Reshaping a nanobody against a DUF1579 protein

A lone tryptophan lies among the residues of this binding site, a patch of strands and loops on a DUF1579 domain-containing protein from Chitinophaga lutea. The binder is a nanobody. All structures here are models, and all binding outcomes are predicted from them, not measured.

Target sequence: MAHMPMAAEWFRFIFTAYSISSHMQRNPALETLVGTWRTTGQLVADPSRQLEGTDSYEWYEGSSLLLHRIAVTMGTEPVIGLEIISYDEELRHFSMHHFDAAGRLQVSAGSFHDNAWTFTSASERGIFTFSSNAQVLSGTWEKLSDNNKWEPWLAVRLEKQ

Starting nanobody: QVQLQESGGGLVMTGGSLRLSCAVSGRTEYLQALAWFRQAPGKEREFVSGMFVVNDNTYSADSVKDRFTISRDKTKNTVYLQMNSLKPEDTAVYYCAAMGLGPPDDTEGPENFDYWGQGTQVTVSS

Folding the sequences together gives this model.
Amino acid sequence: MAHMPMAAEWFRFIFTAYSISSHMQRNPALETLVGTWRTTGQLVADPSRQLEGTDSYEWYEGSSLLLHRIAVTMGTEPVIGLEIISYDEELRHFSMHHFDAAGRLQVSAGSFHDNAWTFTSASERGIFTFSSNAQVLSGTWEKLSDNNKWEPWLAVRLEKQ
Amino acid sequence: QVQLQESGGGLVMTGGSLRLSCAVSGRTEYLQALAWFRQAPGKEREFVSGMFVVNDNTYSADSVKDRFTISRDKTKNTVYLQMNSLKPEDTAVYYCAAMGLGPPDDTEGPENFDYWGQGTQVTVSS
Repeated sequence: MAHMPMAAEWFRFIFTAYSISSHMQRNPALETLVGTWRTTGQLVADPSRQLEGTDSYEWYEGSSLLLHRIAVTMGTEPVIGLEIISYDEELRHFSMHHFDAAGRLQVSAGSFHDNAWTFTSASERGIFTFSSNAQVLSGTWEKLSDNNKWEPWLAVRLEKQ
Repeated sequence: QVQLQESGGGLVMTGGSLRLSCAVSGRTEYLQALAWFRQAPGKEREFVSGMFVVNDNTYSADSVKDRFTISRDKTKNTVYLQMNSLKPEDTAVYYCAAMGLGPPDDTEGPENFDYWGQGTQVTVSS
């Protein structure tokens, strides 16, 4: 087993031991998200309640992890989040781990098909479609209501900067 | 993945009660619903009772809603089906099933459930 030294031997052991089994190629579907987006949106039930800010996606270092930063304001309330996205070979979907400002975790699955992303957690889901020139990504979040029905609640539009 | 293992089936008299258990293991953070289905000989697999994992809200087929109750114990990763006032027409193989994250609107169709147990026989005698 690898030692825990502070020298280059520790780094060499970690890199060697995991280079084949843990080295994952970047999934090209995630490249569609890469970049900085100006975000706007509104509540479906009350369109005067508006959201605006920024969503950015970038590859984390030389890895196959996509880092998603959320920095928007809903009305006067800031909404900040950090999401780590990867492809899960066992589950055969994109796995999304979202952390809000308080450090609370929400897990979601993602899939890309027909120029659209579908994101689903246990309580929210959405389908987001790219414009023909790929400069706009837009769709509507639905949430699971108290009556166990999926109801639209937040319409969102991302414009690439 | 997710593995499901049912237990608690058996022979019971009409009017009796039985509690089925389903041990759930694996990547359970990616589930959105848990359910029980049943299949009588020569019939299609039919929905019995289900539960949303986010809020534990339950829903049941009309034929069993006053007699059967789905529940779970999160600390034991176990789903239960309490069956009361059993009738001969409840005789079937009972399956535990789990629905992965995804966008299906239909939470009762067996085609929308990704993971299945091997089933446990319930026989209700006169």

Numbering runs sequentially along each chain, not by an antibody scheme. Each design is made from, and compared with, the best design so far.

The binder's Phe52 and Val54, both in CDR2, rest against the target's Leu144 and Asn148, and Ala122 and Ser123, respectively. If you tried F52Y/V54A, what would you anticipate? A predicted improvement, so both replacements are kept. Tyr52 and Ala54 keep the same partners, while the binder's Asp105 loses its salt bridge to the target's Arg125. This design alone cannot show which replacement helps.

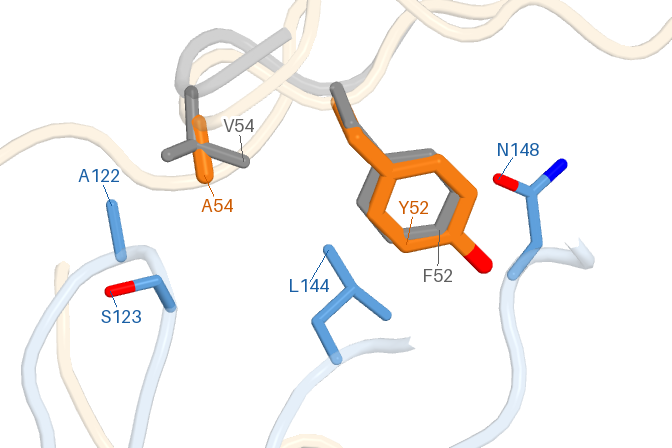
F52Y/V54A beside the target's Ala122, Ser123, Leu144 and Asn148, with old side chains gray, new ones orange and target residues blue. Here and below, any dashes link polar atoms that lie close in one sampled model; the description keeps to bonds found in a majority of the models.

Gln32 in CDR1 only grazes the target's Ala122 and Trp150. Will Q32L let the binder engage more strongly? No, about as strongly in the prediction, so Gln32 stays. Leucine settles against both residues, but small contacts lost elsewhere may cancel the benefit.

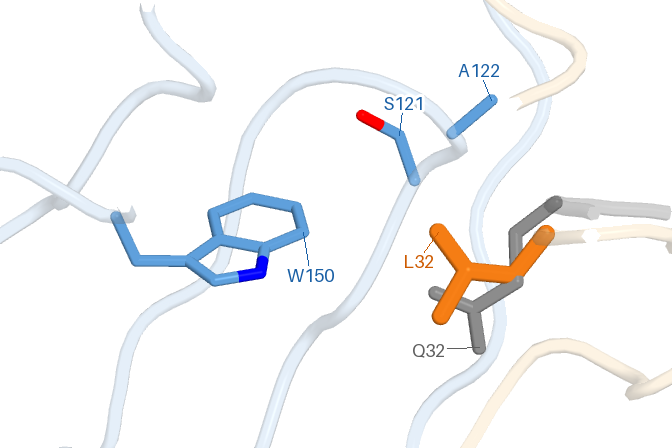
Q32L with the target's Ser121, Ala122 and Trp150.

Leu101 in CDR3 lies across the target's Val107, Ser108, Ala109, Ser121 and Ala122. What's the likely effect of L101N? A predicted loss in binding. Asparagine merely brushes the target's His93, Ala109 and Thr120. A polar amide probably covers this patch of small side chains less well than leucine.

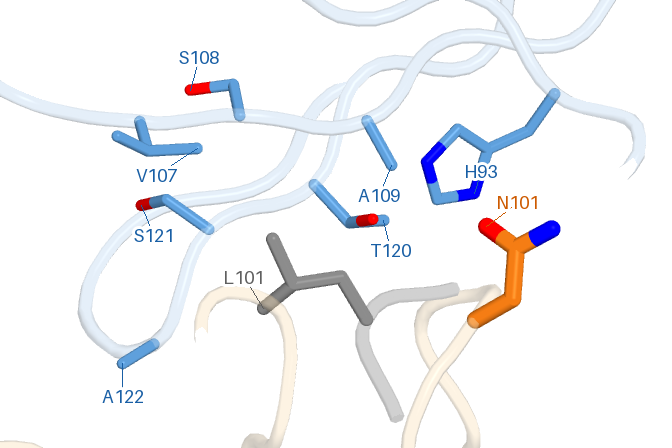
L101N amid the target's His93, Val107 to Ala109 and Thr120 to Ala122.

Arg27 in CDR1 forms salt bridges with the target's Asp88 and Glu90. What would you expect from R27P? A decline in predicted binding. Proline makes no lasting contact, which suggests that the acidic pair needs a positive partner.

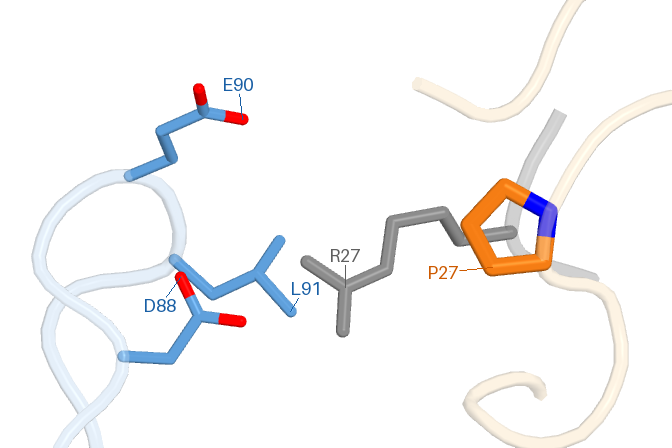
R27P near the target's Asp88, Glu90 and Leu91.

The binder's Ala54 sits against the target's Ala122 and Ser123. Will A54L strengthen binding? No, it is predicted to be far weaker. Leucine touches the same pair, but the binder's Asn57 loses its hydrogen bond to the target's Asn148. Space seems tight here, and extra bulk may displace CDR2.

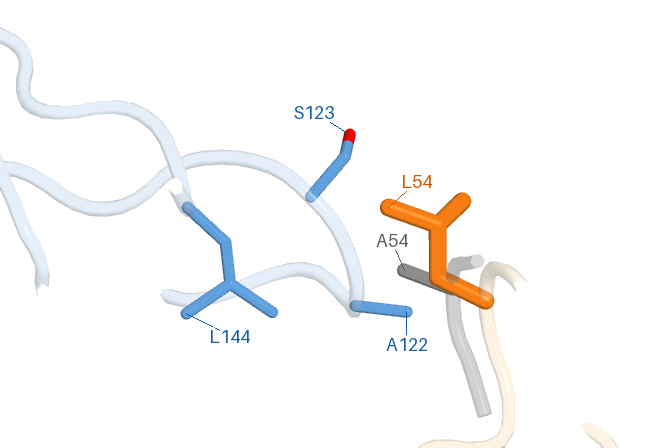
A54L beside the target's Ala122, Ser123 and Leu144.

Pro103 in CDR3 leans on the target's Thr118. What is P103Q likely to do? No real change is predicted, and proline stays. Glutamine finds no stable partner, but the salt bridge from the binder's Asp105 to the target's Arg125 returns, perhaps in compensation.

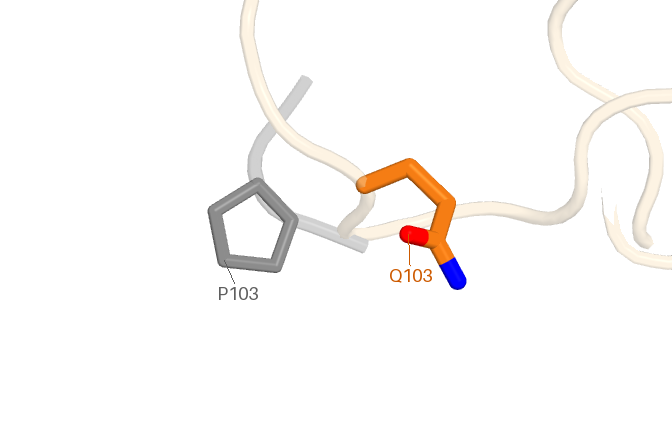
P103Q, with the old binder laid onto the new pose and no target residue near enough to draw.

The binder's Tyr52 rests on the target's Leu144 and Asn148. If you reversed it with Y52F, what would you anticipate? Essentially no predicted change, so tyrosine is retained. Phenylalanine has the same partners. The hydroxyl appears dispensable, which points to V54A as the source of the first gain.

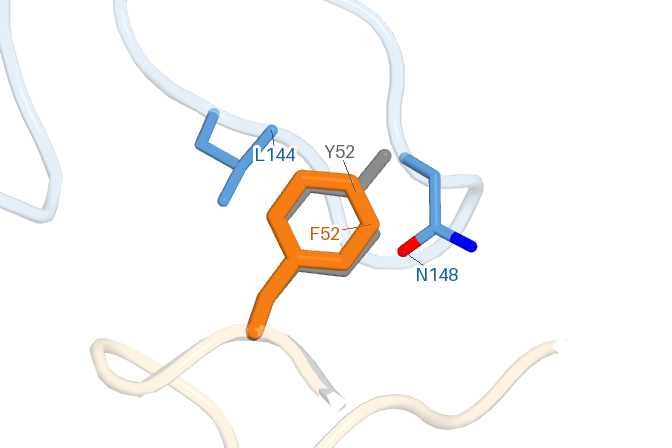
Y52F against the target's Leu144 and Asn148.

Gly100 in CDR3 has no consistent contact with the target. Will G100R let the binder hold more firmly? Yes, according to the prediction, and it is carried forward. Arginine lies along the target's Leu91 and hydrogen bonds to that residue's backbone and to His93, and the Asp105 salt bridge returns. Its long side chain apparently reaches partners that glycine cannot.

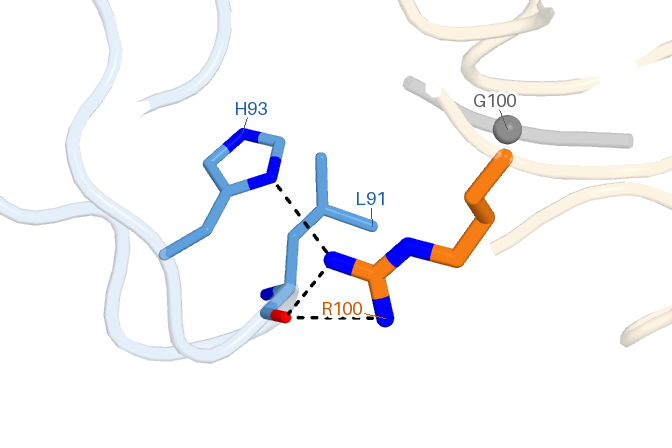
G100R with the target's Leu91 and His93.

Glu29 in CDR1 just skims the target's Val107. What's the likely effect of E29F? A loss in predicted binding. The ring does rest on Val107, so the contacts leave the decline unexplained.

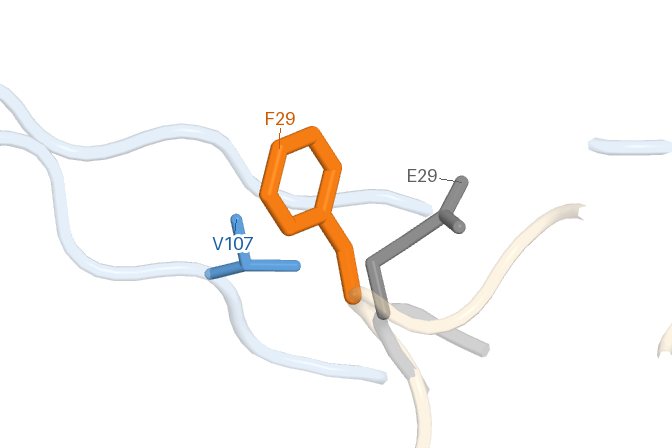
E29F next to the target's Val107.

The binder's Arg100 touches the target's Leu91 and hydrogen bonds to its backbone and to His93. What would you expect from R100E? A predicted decline. Glutamate only grazes Leu91, and both hydrogen bonds vanish. It is shorter and cannot donate to a backbone carbonyl, and its charge may suit a region near the target's Asp88 and Glu90 poorly.

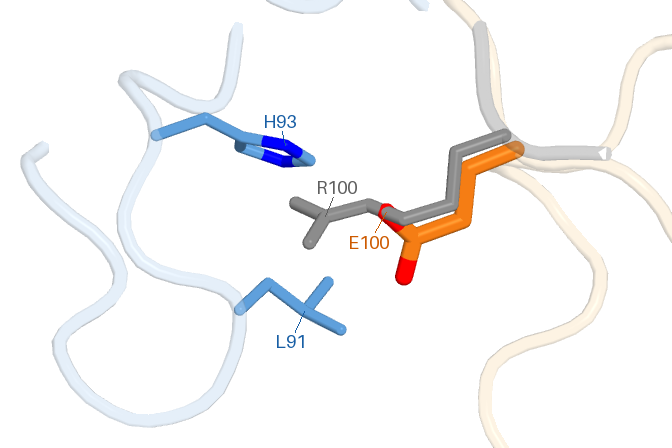
R100E with the target's Leu91 and His93.

Tyr30 in CDR1 contacts the target's Leu91, His93, Ser95, Val107 and Ser108, with hydrogen bonds to Ser95 and His97. Asn57 in CDR2 hydrogen bonds to the target's Asn148 and Asp146 backbone. Will Y30R/N57R tighten binding? No, it is predicted to be far weaker. The model cannot place the binder reliably, so no new contacts can be read. Two well-connected residues are lost together, and either could be responsible.

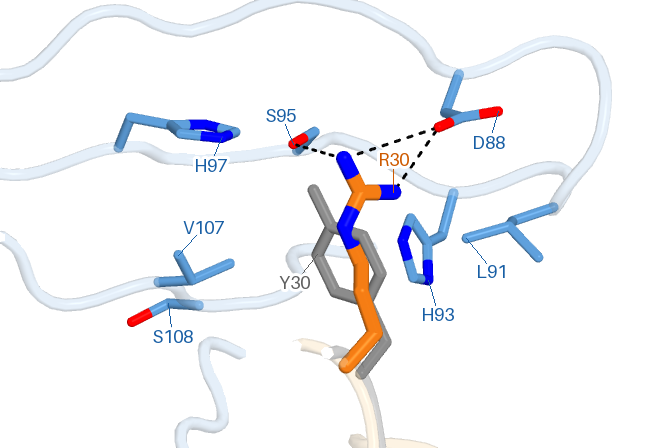
Y30R among target residues including Leu91, His93, Ser95, His97 and Val107.

The binder's Arg100 engages the target's Leu91 and His93, while Gly109, also in CDR3, has no regular partner. What is R100G/G109S likely to do? Weaken predicted binding. Neither new residue keeps a contact. Losing the arginine is the probable cause, given its earlier benefit, though G109S is never tested alone.

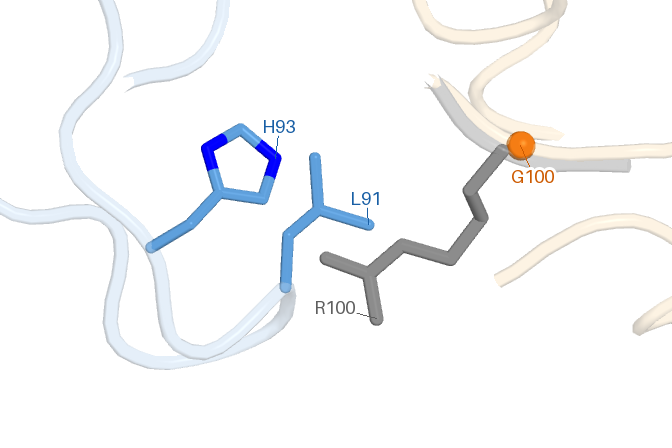
R100G near the target's Leu91 and His93.

The binder's Glu29 skims the target's Val107, and its Leu101 now covers the target's Ser108, Ala109 and Thr120 to Ala122. If you tried E29W/L101F, what would you anticipate? A large predicted decline. Trp29 hardly meets Val107, Phe101 keeps leucine's partners, and the binder's Tyr30 loses its close fit against the target's Ser95. The rings may crowd the interface, but their effects cannot be separated.

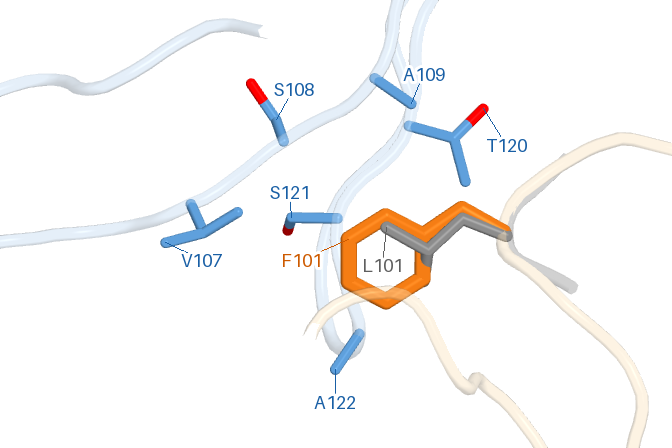
L101F over the target's Val107 to Ala109 and Thr120 to Ala122.

Leu31 in CDR1 lightly touches the target's Ala122, as Thr58 in CDR2 does the target's Asn148. Will L31R/T58M make the binder engage more strongly? No, much less strongly in the prediction. Arg31 still only brushes Ala122, and Met58 has no lasting contact. The binder's Tyr30 loses its fit against Ser95 and its hydrogen bond to His97, and its Arg100 no longer lies along Leu91. One or both replacements may disturb how the loops sit.

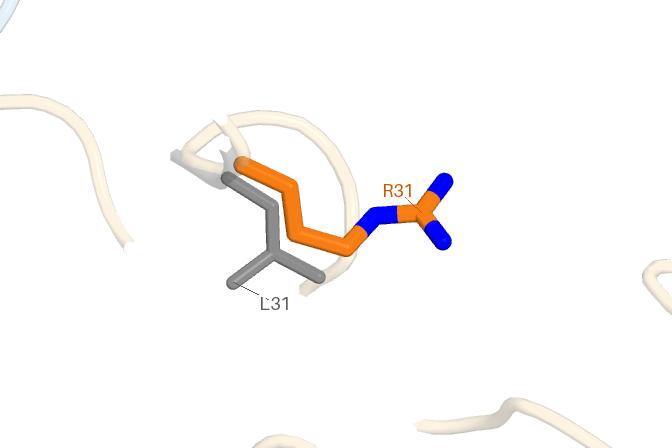
L31R, with no target residue close enough to be drawn.

Pro104 in CDR3 has no persistent target contact at this stage. What's the likely effect of P104T? A predicted gain, and it is kept. Threonine only grazes the target's Arg125, but the binder's Pro103 regains contact with Thr118. Removing one of two consecutive prolines may let the loop settle better.

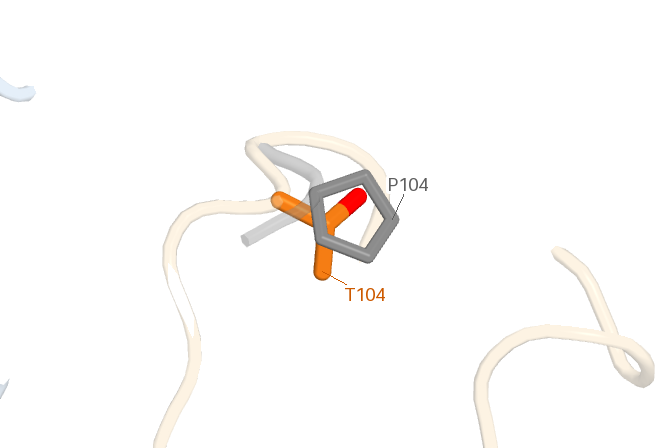
P104T, with no target residue close enough to be drawn.

The binder's Pro103 rests on the target's Thr118, and its backbone hydrogen bonds to Arg125. What would you expect from P103L? An improvement in predicted binding, so it is kept too. Leucine preserves that bond and spreads over the target's Thr118, Thr120, Arg125 and Ile127. A branched hydrophobic side chain seems to suit this surface better than compact proline or the polar glutamine tried earlier, although that design still had Pro104.

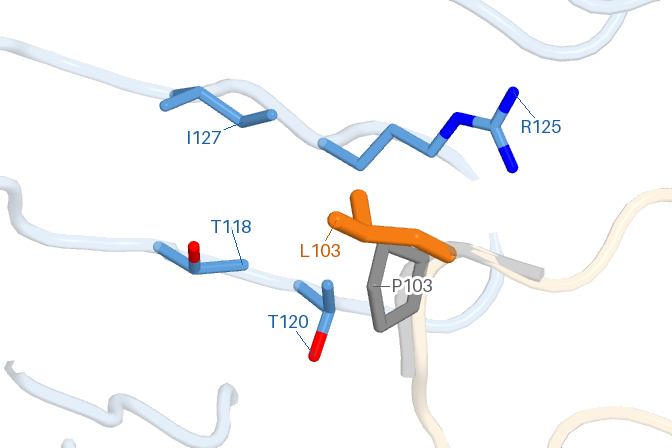
P103L against the target's Thr118, Thr120, Arg125 and Ile127.

The best design overall carries F52Y/V54A/G100R/P103L/P104T. Its interface is modeled with confidence, and it is predicted to bind far better than the starting nanobody.

Final nanobody: QVQLQESGGGLVMTGGSLRLSCAVSGRTEYLQALAWFRQAPGKEREFVSGMYVANDNTYSADSVKDRFTISRDKTKNTVYLQMNSLKPEDTAVYYCAAMRLGLTDDTEGPENFDYWGQGTQVTVSS

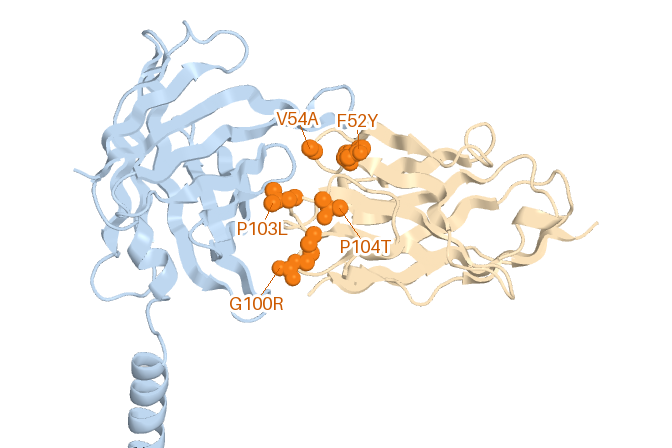
The whole final complex, with the target pale blue, the binder pale orange and side chains that differ from the start as orange spheres.

The predictions favor arginine at binder position 27, facing the target's Asp88 and Glu90, and at 100, reaching Leu91 and His93. They favor leucines at binder positions 101 and 103, covering the target's Ala109 and Ala122 patch and its Thr118 and Ile127 patch, with threonine rather than proline at 104. In CDR2, tyrosine or phenylalanine serves at 52 against the target's Leu144, while 54 does best small. The binder's Tyr30 and Asn57 look worth keeping for their hydrogen bonds, though they are only tested together.

The predictions disfavor bulk at binder position 54, proline at 27, glutamate at 100, asparagine at 101 and phenylalanine at 29. Added hydrophobic contact does not always pay: it brings no predicted gain at the target's Trp150, but does at Thr118 and Ile127.